Biochemist: The target is the Extradiol ring-cleavage dioxygenase LigAB LigA subunit domain-containing protein from Alphaproteobacteria.

Target sequence: MSKLLEFMTKLGEDSAFRDSYVADPDGVMKNFGLTDAECKMIRTADVEGIKKTLGVEHVYLNVHVPPHGNDEIK

Starting nanobody, numbered sequentially: QVQLQESGGGLVQAGGSLRLSCAKSGRVLRRFDMGWFRQAPGKEREFVAAISWSGGSTNYADSVKGRFTILRDKGMNTAYLQMNSLEPEDTAVYYCAAIKIYDVLGIELVFWGQGTQVTVSS

The two are predicted to dock like this:
């Protein structure tokens, strides 16, 4: 499992980790072990780079999904 | 890779019911919200319904409220769309979607199934 995939998994599931990321984004990413390229992708919201790194297909950027709640983020 | 497989589509007479199923597989990310979209011939893909990964929140397009119900099983890998009181205007290819939102990053990842045809005859 790539470090970027591990990072995004933890970020999506662990509220304390999300809080620490908000407080110190660069520090948290470096301590987690992301490469400079991966950190840049996160900082610039480079969804195309993230999609390629995660090996995901059929990701669509312009989907308008109406609000339906997010149990992990309130 | 996240893979989605829809099933349960088919031909039904107006007033009838169908239940669509969507099974998510793959180990890329977990705790996906699940949703359904549809695309009729000559039209853009439109939102139908979504349900949070825990099942605690749902949302529906106005055109289907009261007629369609989105559900997911306790395993969180399967979502269903119960479609009642079907009308010819519901005829479309229905796509399952797995949705991962990262508010703190400002990004949204949406993964699509291949689609299943629903045809409602008068």
């Amino acid at each position: 499992m790539s470090k970027l995939l591990e990072f995004m998994t933890k970020l999506g599931e662990d509220s304390a980790f999300r809080d620490s990321y908000v407080a110190d984004p660069d520090g948290v990413m470096k301590n987690f072990g992301l490469t400079d390229a991966e950190c840049k992708m996160i900082r610039t919201a480079d969804v195309e780079g993230i999609k390629k790194t995660l090996g995901v297909e059929h990701v669509y950027l312009n989907v308008h999904v109406p609000p339906h709640g997010n149990d992990e983020i309130k | 890779q996240v893979q989605l497989q829809e099933s349960g589509g088919g031909l039904v007479q107006a007033g009838g019911s169908l239940r669509l199923s969507c099974a998510k597989s793959g180990r890329v990310l977990r705790r996906f919200d699940m949703g359904w979209f549809r695309q009729a011939p000559g039209k853009e893909r439109e939102f139908v319904a979504a349900i949070s990964w825990s099942g605690g929140s749902t949302n529906y397009a106005d055109s289907v409220k009261g007629r369609f119900t989105i559900l997911r099983d306790k395993g969180m890998n399967t979502a269903y769309l119960q479609m009642n009181s079907l009308e010819p205007e519901d005829t479309a290819v229905y796509y399952c979607a797995a949705i991962k939102i990262y508010d703190v990053l400002g990004i949204e990842l949406v993964f699509w199934g291949q689609g299943t045809q629903v045809t409602v005859s008068s």

Structural biologist: Every structure and binding outcome here is computed, with no measurement behind it.

Biochemist: In the binder's CDR3, I99 rests on target V65, and V110 grazes target H58 and Y60. Binder Y102 contacts target M8 and L11, hydrogen-bonding to the M8 backbone. Would I99L/Y102T/V110Y make the binder better?

Structural biologist: Probably not; it looks worse, and cannot be placed reliably. Threonine may not reach that backbone, but any of the three mutations could be responsible.

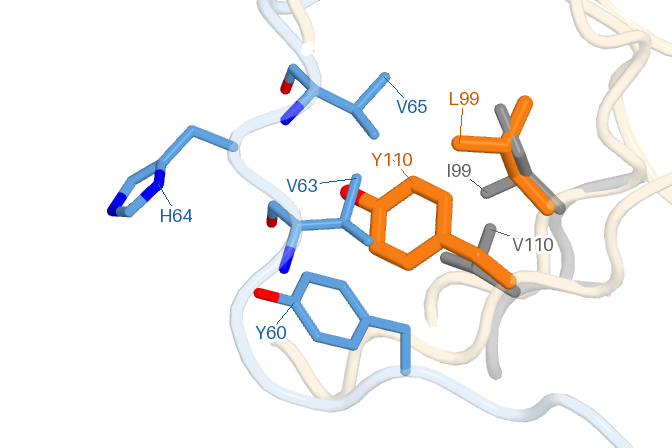
V110Y and I99L, overlaid on the earlier pose, with old side chains gray, new ones orange and target Y60, V63, H64 and V65 blue. These views use one predicted model apiece and draw its polar contacts as dashes; the description keeps to bonds found in a majority of the models.

Biochemist: I101 in CDR3 just brushes target I73. How does I101Q compare in affinity with the incumbent, still our starting design?

Structural biologist: It is predicted to fall short. No dependable pose emerges, and that faint contact doesn't explain the loss.

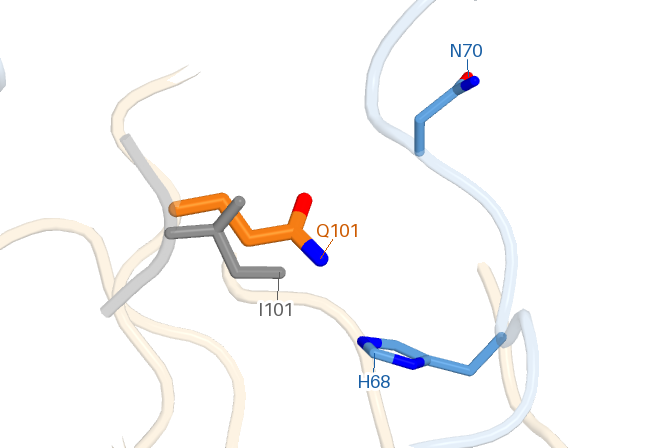
I101Q near target H68 and N70.

Biochemist: R31 in CDR1 lies against target E13, and E108 in CDR3 skims target V65. Would R31Y/E108Q bind more weakly or more strongly?

Structural biologist: Probably neither; predicted binding is roughly equal, so the incumbent stays. The tyrosine keeps target E13 and adds I73, while the glutamine remains peripheral. Binder L29 loses target M8, perhaps offsetting the gain.

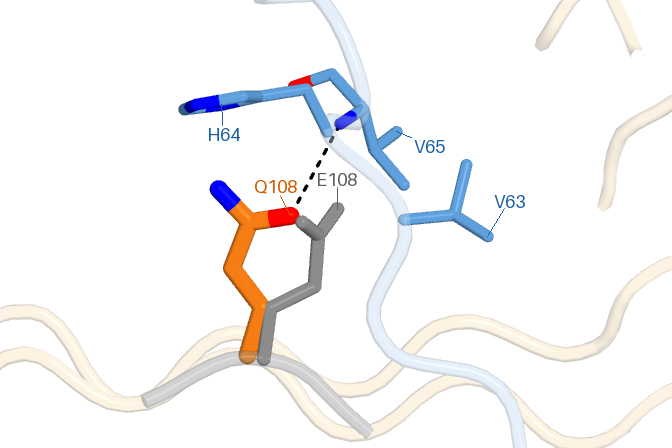
E108Q beside target V63, H64 and V65.

Biochemist: S52 in CDR2 lightly touches target H68, G69 and D71. True or false: S52D would cost some binding.

Structural biologist: True, binding is predicted to drop, and the pose becomes uncertain. A carboxylate beside target D71 probably brings charge repulsion.

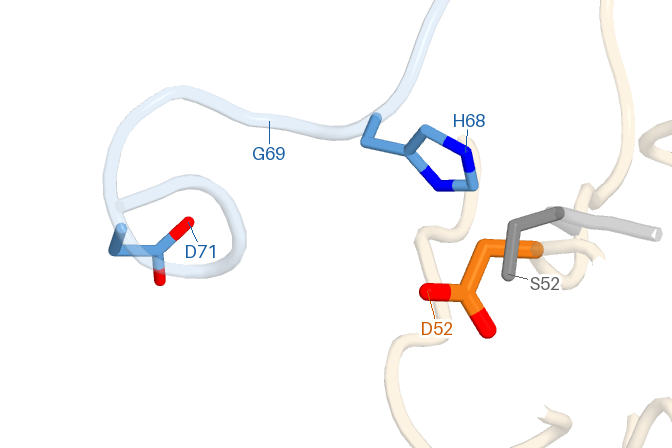
S52D beside target H68, G69 and D71.

Biochemist: The next step pairs that mutation with one at binder Y102, which lies against target M8 and L11. What is the impact of S52D/Y102K on binding strength?

Structural biologist: Predicted strength decreases, with no trustworthy placement. Lysine may suit that hydrophobic patch poorly, but S52D already hurts alone.

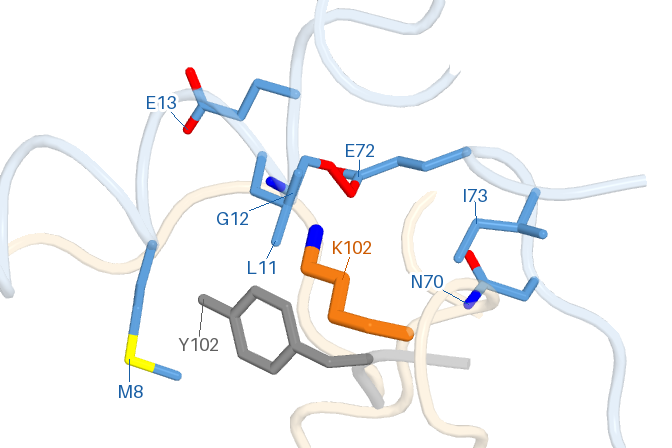
Y102K, overlaid on the earlier pose, near target M8, L11, G12 and E13.

Biochemist: V28 in CDR1 contacts target L5, and binder E108 skims target V65. Would V28I/E108Q improve the binder?

Structural biologist: Probably, yes, and it becomes the incumbent. The isoleucine keeps target L5, and the glutamine brushes target V47, H64 and V65. A larger aliphatic group may cover the leucine better, though neither mutation is tried alone.

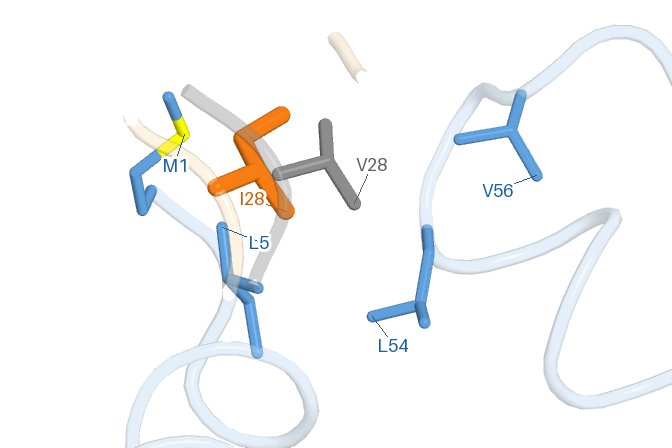
V28I among target M1, L5, L54 and V56.

Biochemist: In the starting model, L29 in CDR1 meets target L5 and M8, and I107 in CDR3 meets target A45 and V47. How does L29Y/I107T compare with the incumbent in affinity?

Structural biologist: It falls far short in the prediction, without a credible pose. Tyrosine may crowd the target helix, while threonine offers less hydrophobic surface; their effects can't be separated.

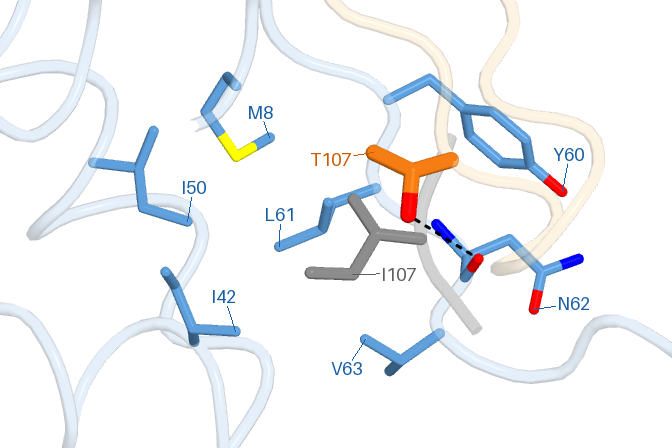
I107T near target M8, I42, I50 and L61.

Biochemist: Binder R31 now only grazes target E13 and E72, while binder I99 rests on target V65. Would R31Q/I99V bind more weakly or more strongly?

Structural biologist: More weakly, the prediction suggests, and its placement is unclear. The shorter valine may reach target V65 less well, though losing a positive charge near two glutamates could also matter.

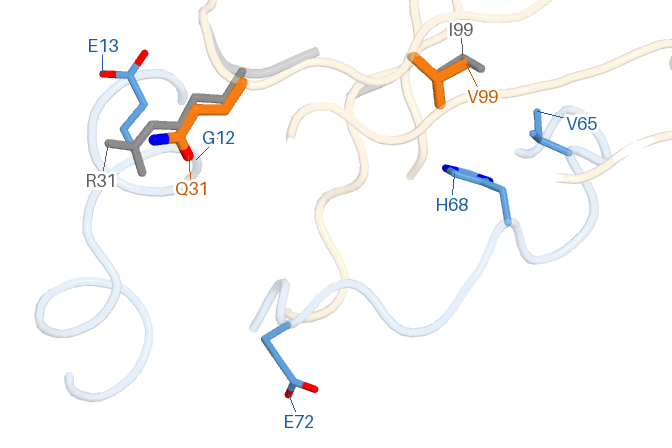
R31Q and I99V with target E13, V65, H68 and E72.

Biochemist: Binder T58, in CDR2, brushes target H68. In CDR3, D103 grazes target N70 and F111 leans on target V56. True or false: T58F/D103Y/F111V would cost some binding.

Structural biologist: True, a loss is predicted. Binder F58 gains a backbone hydrogen bond with target H68, and binder Y103 meets target N70 and I73. But the valine only skims target H58 and V59, and contacts elsewhere with target L5, A45 and V63 disappear. Those hydrophobic losses may outweigh the gains.

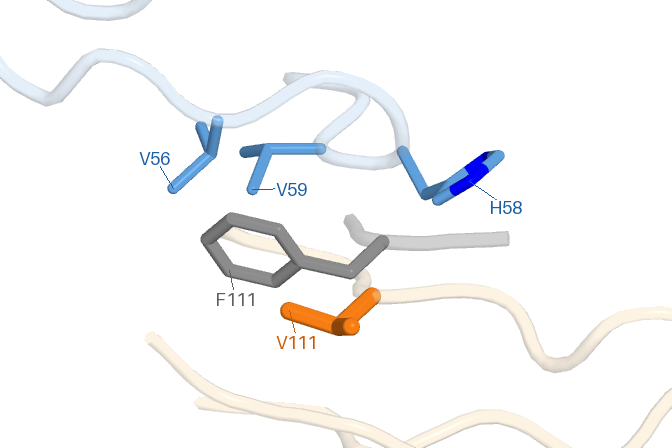
F111V beside target V56, H58 and V59.

Biochemist: Binder Y102 still contacts target M8 and L11 and hydrogen-bonds to the M8 backbone. What does Y102V do to binding strength?

Structural biologist: Predicted strength increases, making this the incumbent. Valine sits against target L11 and G12, and the pose shifts. Binder I28 gains target E6 and T9, and binder R31 gains target I73, though some contacts go, including binder R30's salt bridge to target E13. A compact side chain probably lets the loop settle against the helix where glycine leaves room.

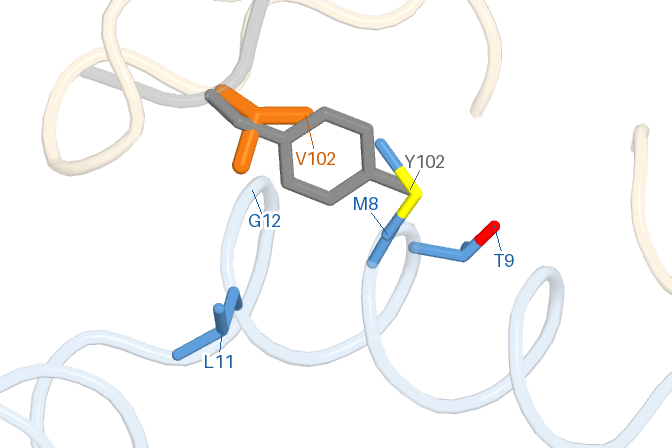
Y102V against target M8, T9, L11 and G12.

Biochemist: Binder R31 touches target E13 and I73. Binder D33 hydrogen-bonds to target H68, close to the like-charged D71. Binder K100 lies along target T9 and G12 and forms a salt bridge with E13. Would R31P/D33S/K100R make the binder better?

Structural biologist: Probably not; it looks far worse and has no reliable pose. Proline may distort CDR1, serine may miss the histidine, or arginine may fit poorly despite keeping the charge.

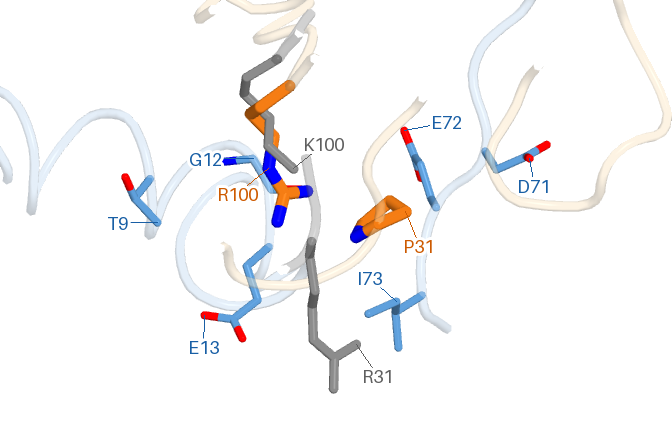
K100R and R31P near target T9, G12, E13 and I73.

Biochemist: In CDR1, R31 contacts target E13 and I73, and F32 contacts target T9. Binder I107 now meets target M8 and L61. How does R31Y/F32Y/I107M compare in affinity?

Structural biologist: It is predicted to outperform the incumbent and replaces it. Binder Y31 keeps target I73, binder Y32 adds a hydrogen bond to target T9, and binder M107 reaches target A45 and I50. The added hydroxyl and the flexible hydrophobic chain plausibly help, but the credit belongs to the set.

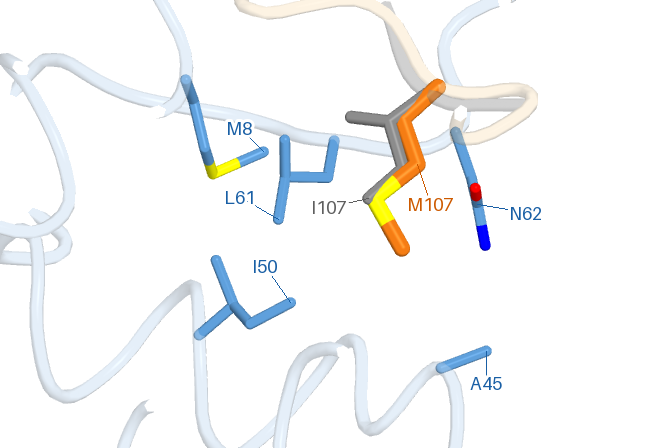
I107M among target M8, A45, I50 and L61.

Biochemist: W53 in CDR2 lies against target D71, and binder V102 against target L11 and G12. Would W53F/V102P bind more weakly or more strongly?

Structural biologist: Much more weakly, by prediction, with no settled arrangement. Proline removes a backbone NH and may bend CDR3 unfavorably, though the smaller ring in CDR2 could contribute.

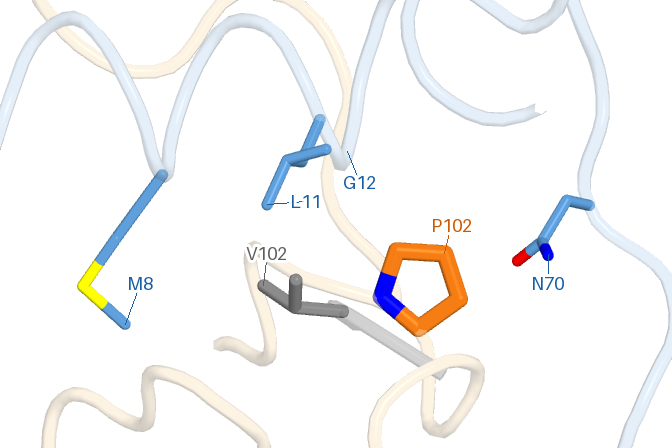
V102P near target M8, L11 and G12.

Biochemist: Binder Y31 touches target I73, and binder V102 touches target L11 and G12. True or false: restoring the original residues with Y31R/V102Y would cost binding.

Structural biologist: True, the predicted loss is large, and the pose is unresolved. The shifted interface may no longer accommodate tyrosine at binder position 102, although both reversions come together.

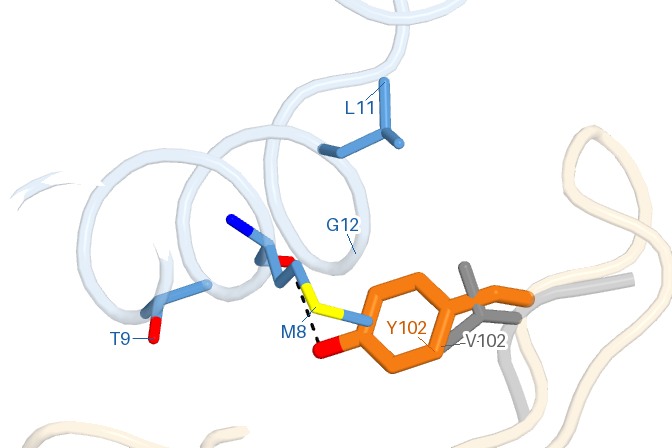
V102Y beside target M8, T9, L11 and G12.

Biochemist: S57 in CDR2 skims target H68 and G69. In CDR3, L109 contacts target M8 and L61, and F111 contacts target L5 and V59. How does S57A/L109Y/F111P affect binding strength?

Structural biologist: Computed strength decreases sharply, leaving no convincing pose. Tyrosine may crowd a hydrophobic site, and proline may disturb the neighboring backbone pairing with target H58 and Y60. No mutation is isolated here.

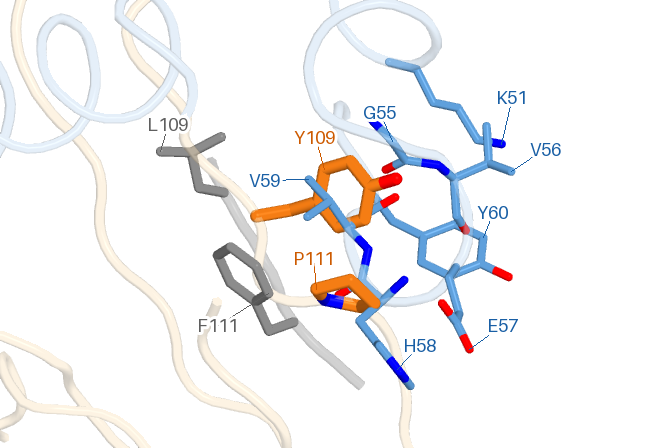
L109Y and F111P, overlaid on the earlier pose, near target V56, H58, V59 and Y60.

Biochemist: Binder Y32 hydrogen-bonds to target T9, binder K100 pairs with target E13, and binder Q108 brushes target Y60 through V63. Would Y32F/K100A/Q108E improve the binder?

Structural biologist: Probably not; it looks far worse. Binder F32 and A100 hold no consistent contact, and E108 stays peripheral. CDR1 gains backbone hydrogen bonds to target E13, but contacts elsewhere with target E6, G12 and V63 are lost. Removing both polar anchors on the helix is a likely cause.

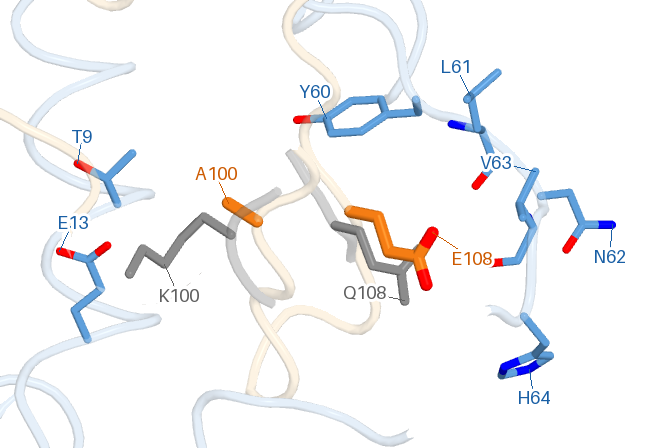
Q108E and K100A with target T9, E13, Y60, L61 and V63.

Biochemist: Binder V102 sits against target L11 and G12. How does V102F compare with the incumbent in affinity?

Structural biologist: It is predicted to fall far short and cannot be positioned with confidence. This lone mutation supports the idea that an aromatic ring is too bulky here.

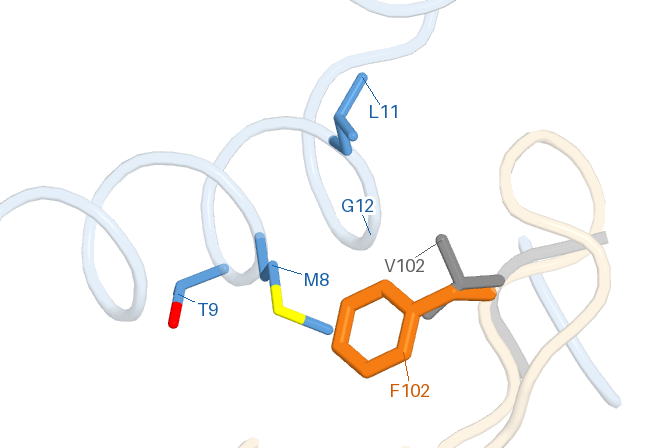
V102F against target M8, T9, L11 and G12.

Biochemist: Which design comes out best overall?

Structural biologist: The one carrying V28I/R31Y/F32Y/Y102V/I107M/E108Q. It is predicted to bind far better than the start, with moderate confidence in its interface.

Final sequence: QVQLQESGGGLVQAGGSLRLSCAKSGRILRYYDMGWFRQAPGKEREFVAAISWSGGSTNYADSVKGRFTILRDKGMNTAYLQMNSLEPEDTAVYYCAAIKIVDVLGMQLVFWGQGTQVTVSS

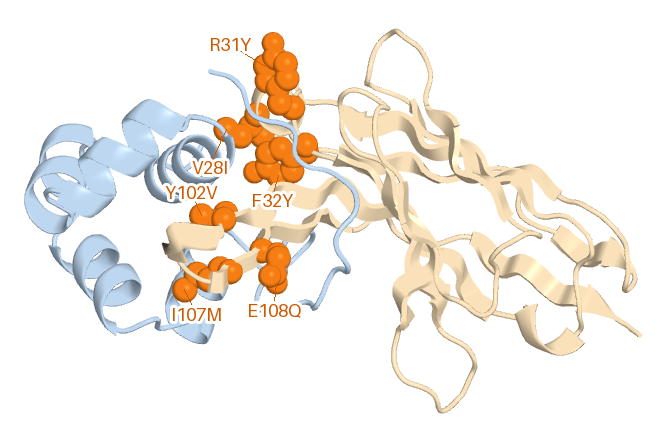
The final complex, with the target pale blue, the binder pale orange and side chains that differ from the start as orange spheres.

Biochemist: What does this target want from a binder?

Structural biologist: The predictions favor fitted hydrophobic side chains along the target helix from L5 to E13: binder I28, a compact V102, and V104, L105, L109 and F111. Beside these, they favor polar partners, binder Y32 for target T9 and binder K100 for target E13, while binder M107 covers target A45 and I50. Valine at 102 has the clearest support, since the other gains come in combinations.

Along the target's long loop from H58 to I73, the model pairs the backbones of binder V110 and W112 with target Y60 and H58. Hydrophobic binder F37, I99 and F47 cover target V63, V65 and P66. Binder D33 hydrogen-bonds to target H68, and the small, neutral binder S52 and S54 to target D71.

The predictions disfavor aspartate at binder position 52, glutamine at 101 and an aromatic ring at 102. With less certainty, they also argue against prolines in the contacting loops, trimming hydrophobic side chains at 99, 107 or 111, and removing the polar anchors at 32 and 100.